The target is a MobA-like NTP transferase domain-containing protein from Anaerocolumna, or possibly one domain of it. The binder, an antibody Fv, sits on a site made of a helix, neighbouring strands and acidic loops.

Target sequence: MKTVGLIVESEPLLFYKNATVIENFIHILKKAEVNLIVVVLGSHKKQIESLFNNKKVITIYNPGTTGSDLMSNVREGLRKILYIQNGEQKDELPYEALFILPGDRSTVTPSVLVKEQLLMKYCDAKILFPTLQGKKKYPPLIRFNILQDICDYNGGDGLEGALAQFEEETVYMEVCD

Starting Fv: VH: QVQLVQSGAEVKKPGSSVKVSCKASGGTFSDSLYSWVRQAPGQGLEWMGWIIPANSLKNYAQKFQGRVIITADESSNTAYMELNSLKSEDTAVYYCAKPPPRTPGSRRSRPGLASLIWGQGTMVTVSS VL: DIVLTQTPLSLPVSLGDQASISCRSSQSVLHSSRNSYFHWYLQKPGQSPKLLIYKVSNRFSGVPDRFSGSGSGTDFTLKISRVEAEDLGVYFCSQVSRYYTITFGAGTKLELK

Modelled complex:
Amino acid sequence: MKTVGLIVESEPLLFYKNATVIENFIHILKKAEVNLIVVVLGSHKKQIESLFNNKKVITIYNPGTTGSDLMSNVREGLRKILYIQNGEQKDELPYEALFILPGDRSTVTPSVLVKEQLLMKYCDAKILFPTLQGKKKYPPLIRFNILQDICDYNGGDGLEGALAQFEEETVYMEVCD
Amino acid sequence: QVQLVQSGAEVKKPGSSVKVSCKASGGTFSDSLYSWVRQAPGQGLEWMGWIIPANSLKNYAQKFQGRVIITADESSNTAYMELNSLKSEDTAVYYCAKPPPRTPGSRRSRPGLASLIWGQGTMVTVSS
Amino acid sequence: DIVLTQTPLSLPVSLGDQASISCRSSQSVLHSSRNSYFHWYLQKPGQSPKLLIYKVSNRFSGVPDRFSGSGSGTDFTLKISRVEAEDLGVYFCSQVSRYYTITFGAGTKLELK
Repeated sequence: MKTVGLIVESEPLLFYKNATVIENFIHILKKAEVNLIVVVLGSHKKQIESLFNNKKVITIYNPGTTGSDLMSNVREGLRKILYIQNGEQKDELPYEALFILPGDRSTVTPSVLVKEQLLMKYCDAKILFPTLQGKKKYPPLIRFNILQDICDYNGGDGLEGALAQFEEETVYMEVCD
Repeated sequence: QVQLVQSGAEVKKPGSSVKVSCKASGGTFSDSLYSWVRQAPGQGLEWMGWIIPANSLKNYAQKFQGRVIITADESSNTAYMELNSLKSEDTAVYYCAKPPPRTPGSRRSRPGLASLIWGQGTMVTVSS
Repeated sequence: DIVLTQTPLSLPVSLGDQASISCRSSQSVLHSSRNSYFHWYLQKPGQSPKLLIYKVSNRFSGVPDRFSGSGSGTDFTLKISRVEAEDLGVYFCSQVSRYYTITFGAGTKLELK
């Protein structure tokens, strides 16, 4: 399964904490064999970009966002990813699914990400969401064919509302510690 | 052609354990999902759990949680189901089953887990 | 866990009759666009179950068009327009939960009067 990891800076004023979290997420995504990593930054682009001097890591600067920055950053990341997918050579396999990793709420291990990718091969779900003791845990794995619908969502409940549009097409994967 | 060959019938005493094997031939073992289903004499089907051997990803039915252990051995292409603390009500035929190989890129509605290739079944009798 | 309740548990028929089997889920089943993950199987004596209908209404390869499935949400129905001798046996409904767990109904025995 060819996948993308979308890391989203959720609190721009916490630059140094965010940089450490983003570096760790990049490392974990690479260990889970995620094929493309996209990082959306609200501020401090130059300082953070210097930390990610790797191939297959793309940084996006989303300056001047208003209100809730999380959903604006998700939209910009998704627009870039959809542009990349539409511009790919016909002899390249398309990306099939995407992880969304907000910096402030994602608890990731390579093992969980690998398990999400394996289970997604066997189900027709639009979203695969890990759970711990019945509670949702980021990051979910999301099929590419709904990314435009997520991007177009304008509700005040942001990313949670965008994902909730597909609740009846969501499969849960209970994780153990 | 994928075939699933199970271990032979077993007679067990209450309180003991049984481990049923399911050897797969044909297809890819590690990327496949293997389910265990049992059927007591004259009764319906009970799903026990499944495993994907590639990362030992498992899911168990709540009824069997704590008593069932589903494992896989990639070197022998064999899935296993172990049921502990046997009771007389555990007397049943135990089946392994898997979906057929998927066709990449197909746009047709697919059966997924609905379409199963079944092993021949293993009768486990629990009596004192 | 989701519970599937089949009715009736026994369905005596004459050949050529219509037959209808109901299955009710305790919770909404997993849905993918236009299909719930709800399935029907036939088990003949001494055989493993055979898939008849998958994702509510899709006939599996080789299943005659006298079999049809319908339903949504929690209520699902299997119909046989004209029962033939080869249709006798035990019918099971099945579903896949949002946690990708599987449940079967208790079965409906289709038998001659």

Every structure and effect on binding described here is a computer prediction, not a measurement. Numbering runs sequentially along each chain. Binder residues are marked heavy or light, and all others belong to the target. Each design mutates the template, meaning the best design so far, and is compared with it.

## Design 1

Which way, if any, does binding move with heavy R110T/light H31N? It is predicted to improve. Heavy R110 only grazes D124, whereas threonine makes a backbone hydrogen bond to it. Light 31 eases away from E168. Elsewhere, heavy N55 and heavy G105 gain hydrogen bonds to S111 and E96 respectively. Neither mutation can be credited alone, and both enter the template.

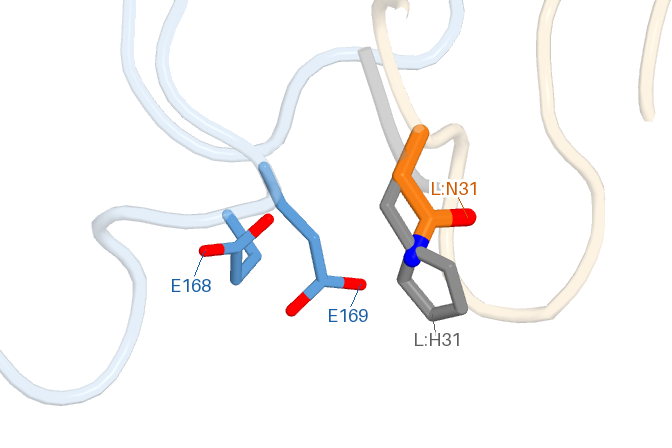
Light H31N beside E168 and E169, with the old side chain gray, the new one orange and target residues blue. In every panel, a dashed line is a polar contact in that particular model; the text counts only contacts that most of the models share.

## Design 2

True or false: heavy D31H/L33Q binds less tightly than the template? True, in the prediction. Histidine keeps heavy 31's backbone hydrogen bond to Y122 but loses the salt bridge to K121. Glutamine gives up heavy L33's hold on Y122, and heavy P99 and heavy P101 lose touch with it too. That ring probably prefers nonpolar neighbours.

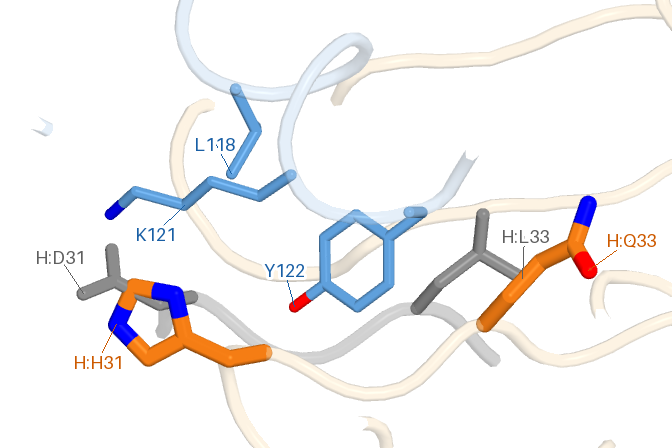
Heavy D31H/L33Q with L118, K121 and Y122.

## Design 3

Does heavy G105D/light K55G/light Y100P leave affinity intact? No, predicted affinity drops sharply, and the Fv has no reliable placement. In the template, heavy G105 hydrogen-bonds to E96, light K55 pairs with D124, and light Y100 rests against L119, C123 and V171. An acid near E96, a deleted salt bridge and a missing aromatic ring could each contribute.

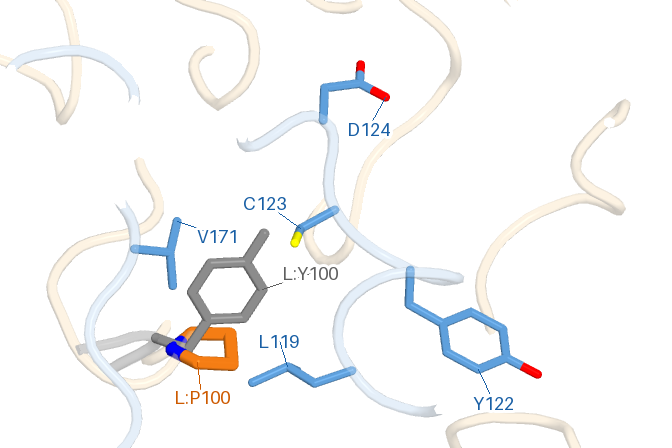
Light Y100P among L119, C123 and V171.

## Design 4

Does binding survive heavy L57E/heavy G112D/light S32T intact? No, it is expected to weaken greatly, with no dependable complex to inspect. Beforehand, heavy L57 lies against K115 and M173, heavy G112 skims Y122, and light S32 touches D124. The new acids may be costly to bury beside nonpolar surface.

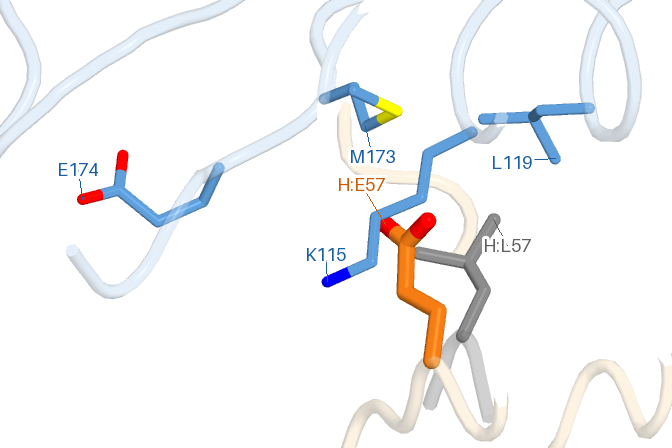
Heavy L57E, laid onto the template's pose, near K115 and M173.

## Design 5

In which direction, if any, does heavy S32R/G105V shift binding? Modelled binding deteriorates steeply, and the pose becomes uncertain. Both original residues are small, with heavy S32 brushing Y122 and heavy G105 bonding to E96 through the backbone. Arginine may crowd the site, or branched valine may restrict a loop that needs glycine's flexibility.

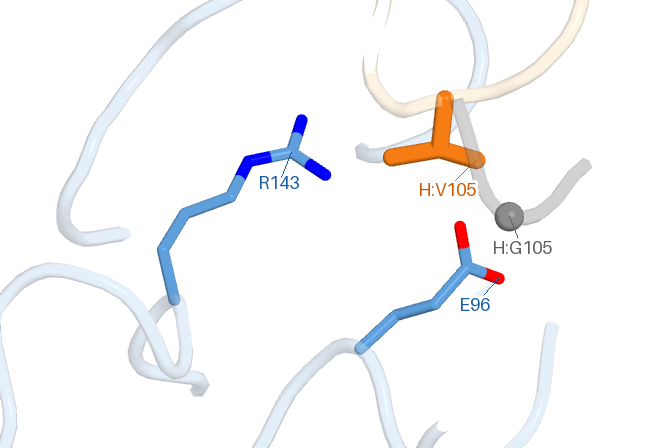
Heavy G105V, laid onto the template's pose, with E96 and R143.

## Design 6

Is it true that heavy P101L/light Y100K binds less tightly than the template? Yes, predicted binding is far weaker, with no trustworthy pose. The mutations alter two packing sites at once: the proline against Y122, and the tyrosine against L119, C123 and V171. This design cannot separate their effects.

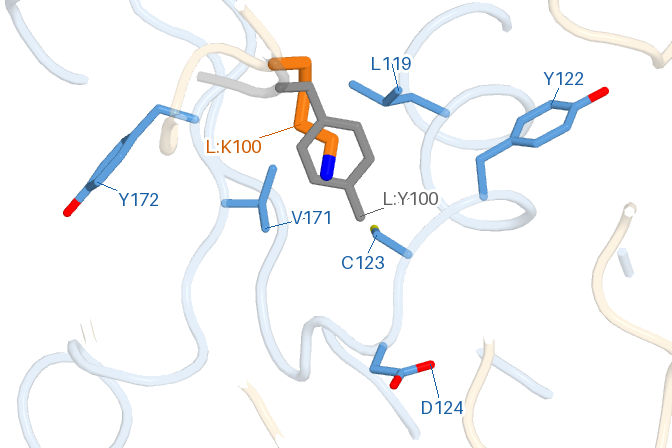
Light Y100K with L119, Y122, C123 and V171.

## Design 7

Is affinity preserved with heavy S32G/light Y100K? No, computed affinity drops. Heavy 32 still just brushes Y122. Lysine reaches L119, C123 and V171 as tyrosine does, but its charge probably suits this nonpolar patch poorly. Light R98 also loses its salt bridge to E168. The milder loss suggests that heavy P101L adds to the damage in design 6.

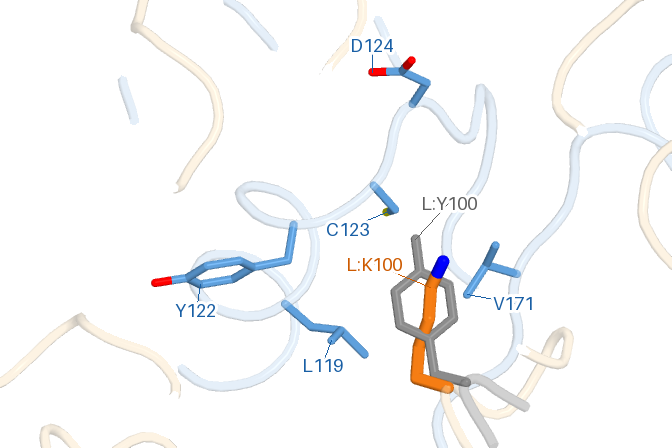
Light Y100K against L119, C123 and V171.

## Design 8

Does binding come through heavy S32D/L113E intact? Yes, it is predicted to stay about the same. Both original residues graze Y122. The aspartate now makes a backbone hydrogen bond there, while the glutamate meets C123 but lies near the like-charged D124. Hydrogen bonds to E96 and D124 disappear elsewhere. Gains and losses seem to cancel, and the template is unchanged.

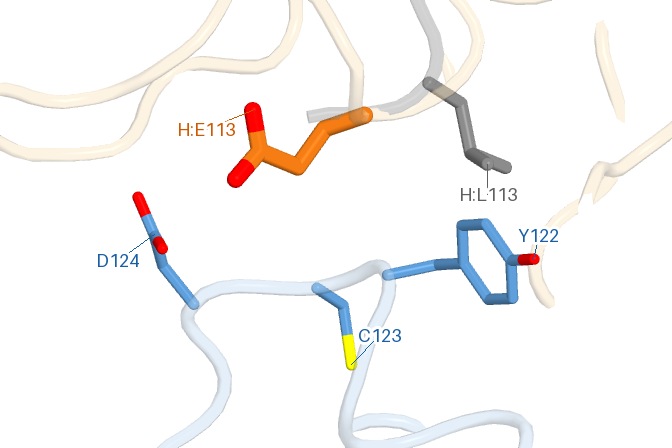
Heavy L113E beside Y122, C123 and D124.

## Design 9

How does binding respond to heavy T103H/heavy G105K/light R98Y? It deteriorates severely in the prediction, leaving no convincing pose. Heavy T103 has no stable contact to lose, while heavy G105 bonds to E96. Light R98 forms salt bridges with E167 and E168, which tyrosine cannot do. That is a plausible cause, though losing the glycine may also matter.

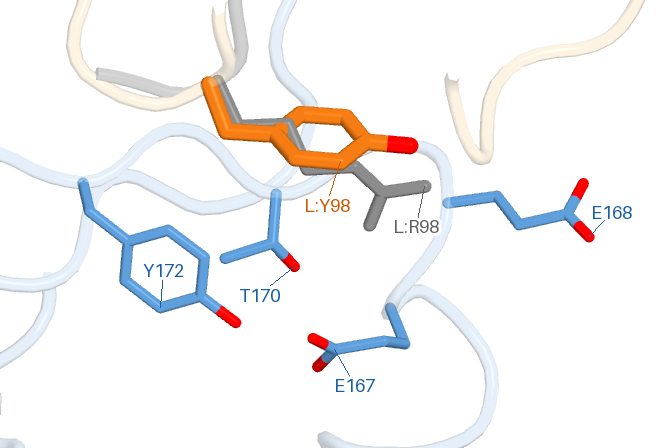
Light R98Y with E167, E168 and Y172.

## Design 10

True or false: heavy I52F/light S33Q loosens binding? True, the modelled loss is large, and the Fv cannot be placed reliably. Heavy I52 fits against L118 and Y122, and light S33 makes a backbone hydrogen bond to E169. Phenylalanine may be too bulky for the space beside the helix.

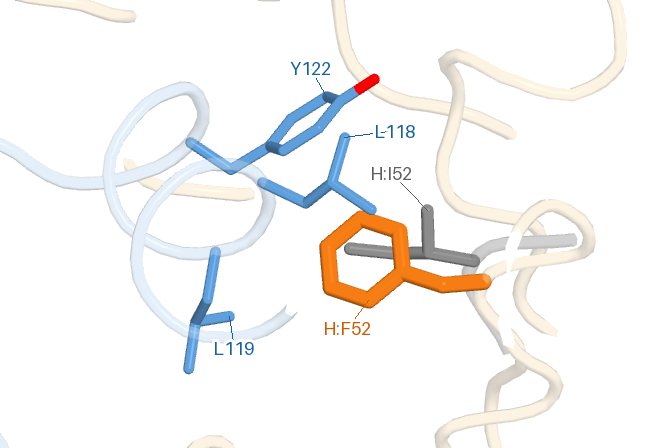
Heavy I52F near L118, L119 and Y122.

## Design 11

Does heavy N55D/light R98D/light Y99R leave affinity intact? No, expected affinity plunges, and no clear pose emerges. In the template, heavy N55 hydrogen-bonds to S111 and light Y99 leans on Y172. The likeliest culprit is the charge reversal at light 98, which would confront E167 and E168 with another acid.

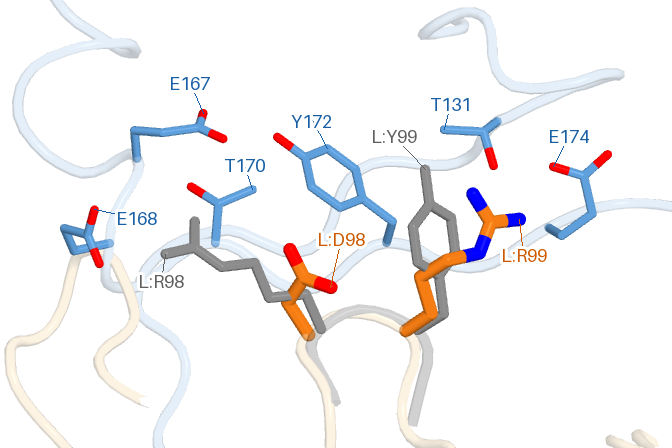
Light R98D/Y99R, laid onto the template's pose, with E167, E168 and Y172.

## Design 12

Does binding withstand light R98M/Y100K? No, it is predicted to weaken drastically, and the new contacts are uncertain. Methionine offers a long side chain but no charge for E167 and E168. Since light Y100K accompanies a smaller loss in design 7, removing the arginine probably adds substantial harm.

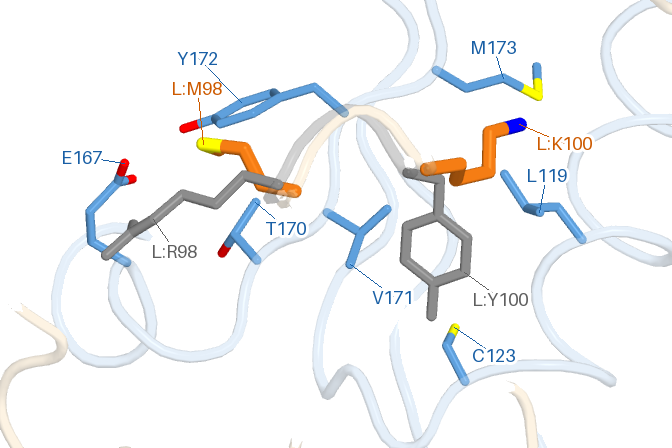
Light R98M/Y100K, laid onto the template's pose, with L119, E167, V171 and Y172.

## Design 13

Which way, if any, does heavy L113F/light Y100F move binding? Predicted binding improves greatly. Heavy F113 packs against Y122, which leucine scarcely reaches. Light F100 keeps L119, C123 and V171 while shedding tyrosine's hydroxyl. Light Y37 gains a hydrogen bond to D124, although those to S111 and E96 vanish. Better nonpolar packing may explain the joint gain, and both mutations enter the template.

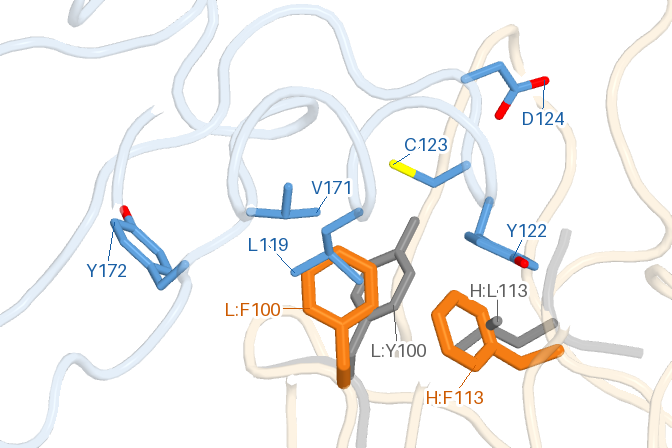
Light Y100F and heavy L113F around L119, Y122, C123 and V171.

## Design 14

True or false: heavy D31E/A54L binds less tightly than the template? False, computed binding is roughly equal. Glutamate adds a salt bridge to K121 and contact with L118. Leucine covers V114 and L118, where alanine only grazes the latter. The added contacts do not explain the flat result, and neither mutation is kept.

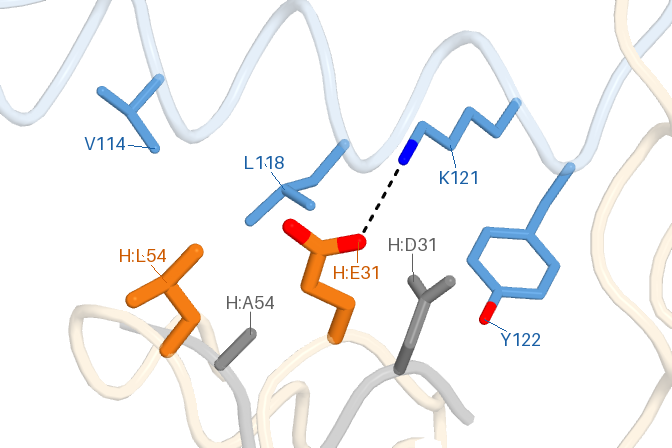
Heavy D31E/A54L with V114, L118, K121 and Y122.

## Design 15

Is affinity preserved with heavy L33G/light Y99D? No, modelled affinity falls. Heavy L33 rests on Y122 and light Y99 on Y172, but their smaller replacements hardly reach these partners. Uncovering the two target tyrosines probably accounts for the loss.

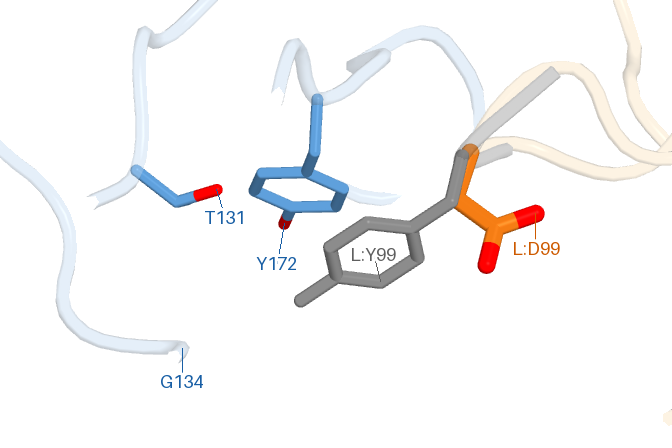
Light Y99D near T131, G134 and Y172.

## Design 16

Does binding survive heavy N55E/heavy P100K/light S33I intact? Yes, and it is predicted to improve. Heavy E55 retains contact with K115, adds V114 and hydrogen-bonds to S111, perhaps thanks to its longer reach. Heavy 100 goes from no stable contact to brushing Y122, while light 33 loses its faint touch on K126 and E169. Light F100 also gains L128. The individual contributions are unresolved, and all three mutations are kept.

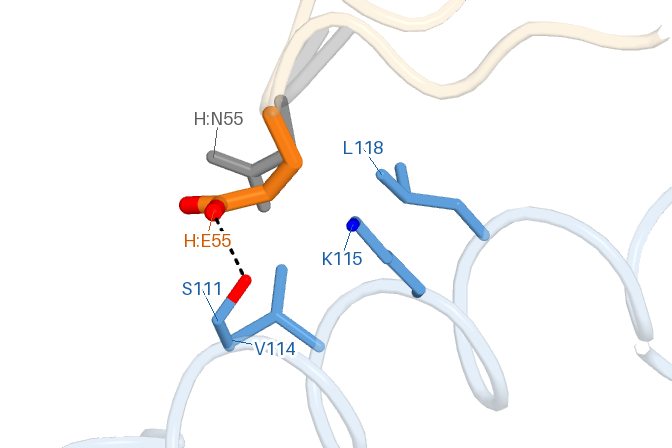
Heavy N55E with S111, V114 and K115.

## What the target wants

Design 16 is the best overall, with predicted binding far better than the start. It carries heavy N55E/P100K/R110T/L113F and light H31N/S33I/Y100F.

Final Fv: VH: QVQLVQSGAEVKKPGSSVKVSCKASGGTFSDSLYSWVRQAPGQGLEWMGWIIPAESLKNYAQKFQGRVIITADESSNTAYMELNSLKSEDTAVYYCAKPKPRTPGSRRSTPGFASLIWGQGTMVTVSS VL: DIVLTQTPLSLPVSLGDQASISCRSSQSVLNSIRNSYFHWYLQKPGQSPKLLIYKVSNRFSGVPDRFSGSGSGTDFTLKISRVEAEDLGVYFCSQVSRYFTITFGAGTKLELK

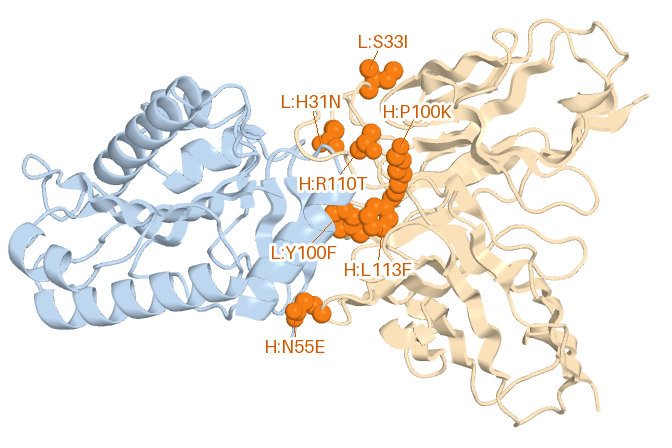
The final complex, with the target pale blue, the binder pale orange and side chains that differ from the start as orange spheres.

Because mutations always come in groups here, preferences at single positions are inferences. The predictions favor a nonpolar enclosure for Y122, built from heavy L33, I52, P99, P101 and F113, all on the heavy chain. They also favor aromatic rings at light 100, facing L119, C123 and V171, and at light 99, facing Y172.

Around this core, they favor complementary charges: light R98 for E167, light K55 and heavy R102 for D124, and an acid at heavy 31 for K121. Glutamate suits heavy 55, beside S111 and K115, and glycine remains the safest choice at heavy 105.

The changes to avoid, on these predictions, are removing the positive charge at light 98, putting lysine or proline at light 100, and stripping nonpolar surface from heavy 33 or light 99. Added bulk depends on position: phenylalanine accompanies a large gain at heavy 113 but a large loss at heavy 52.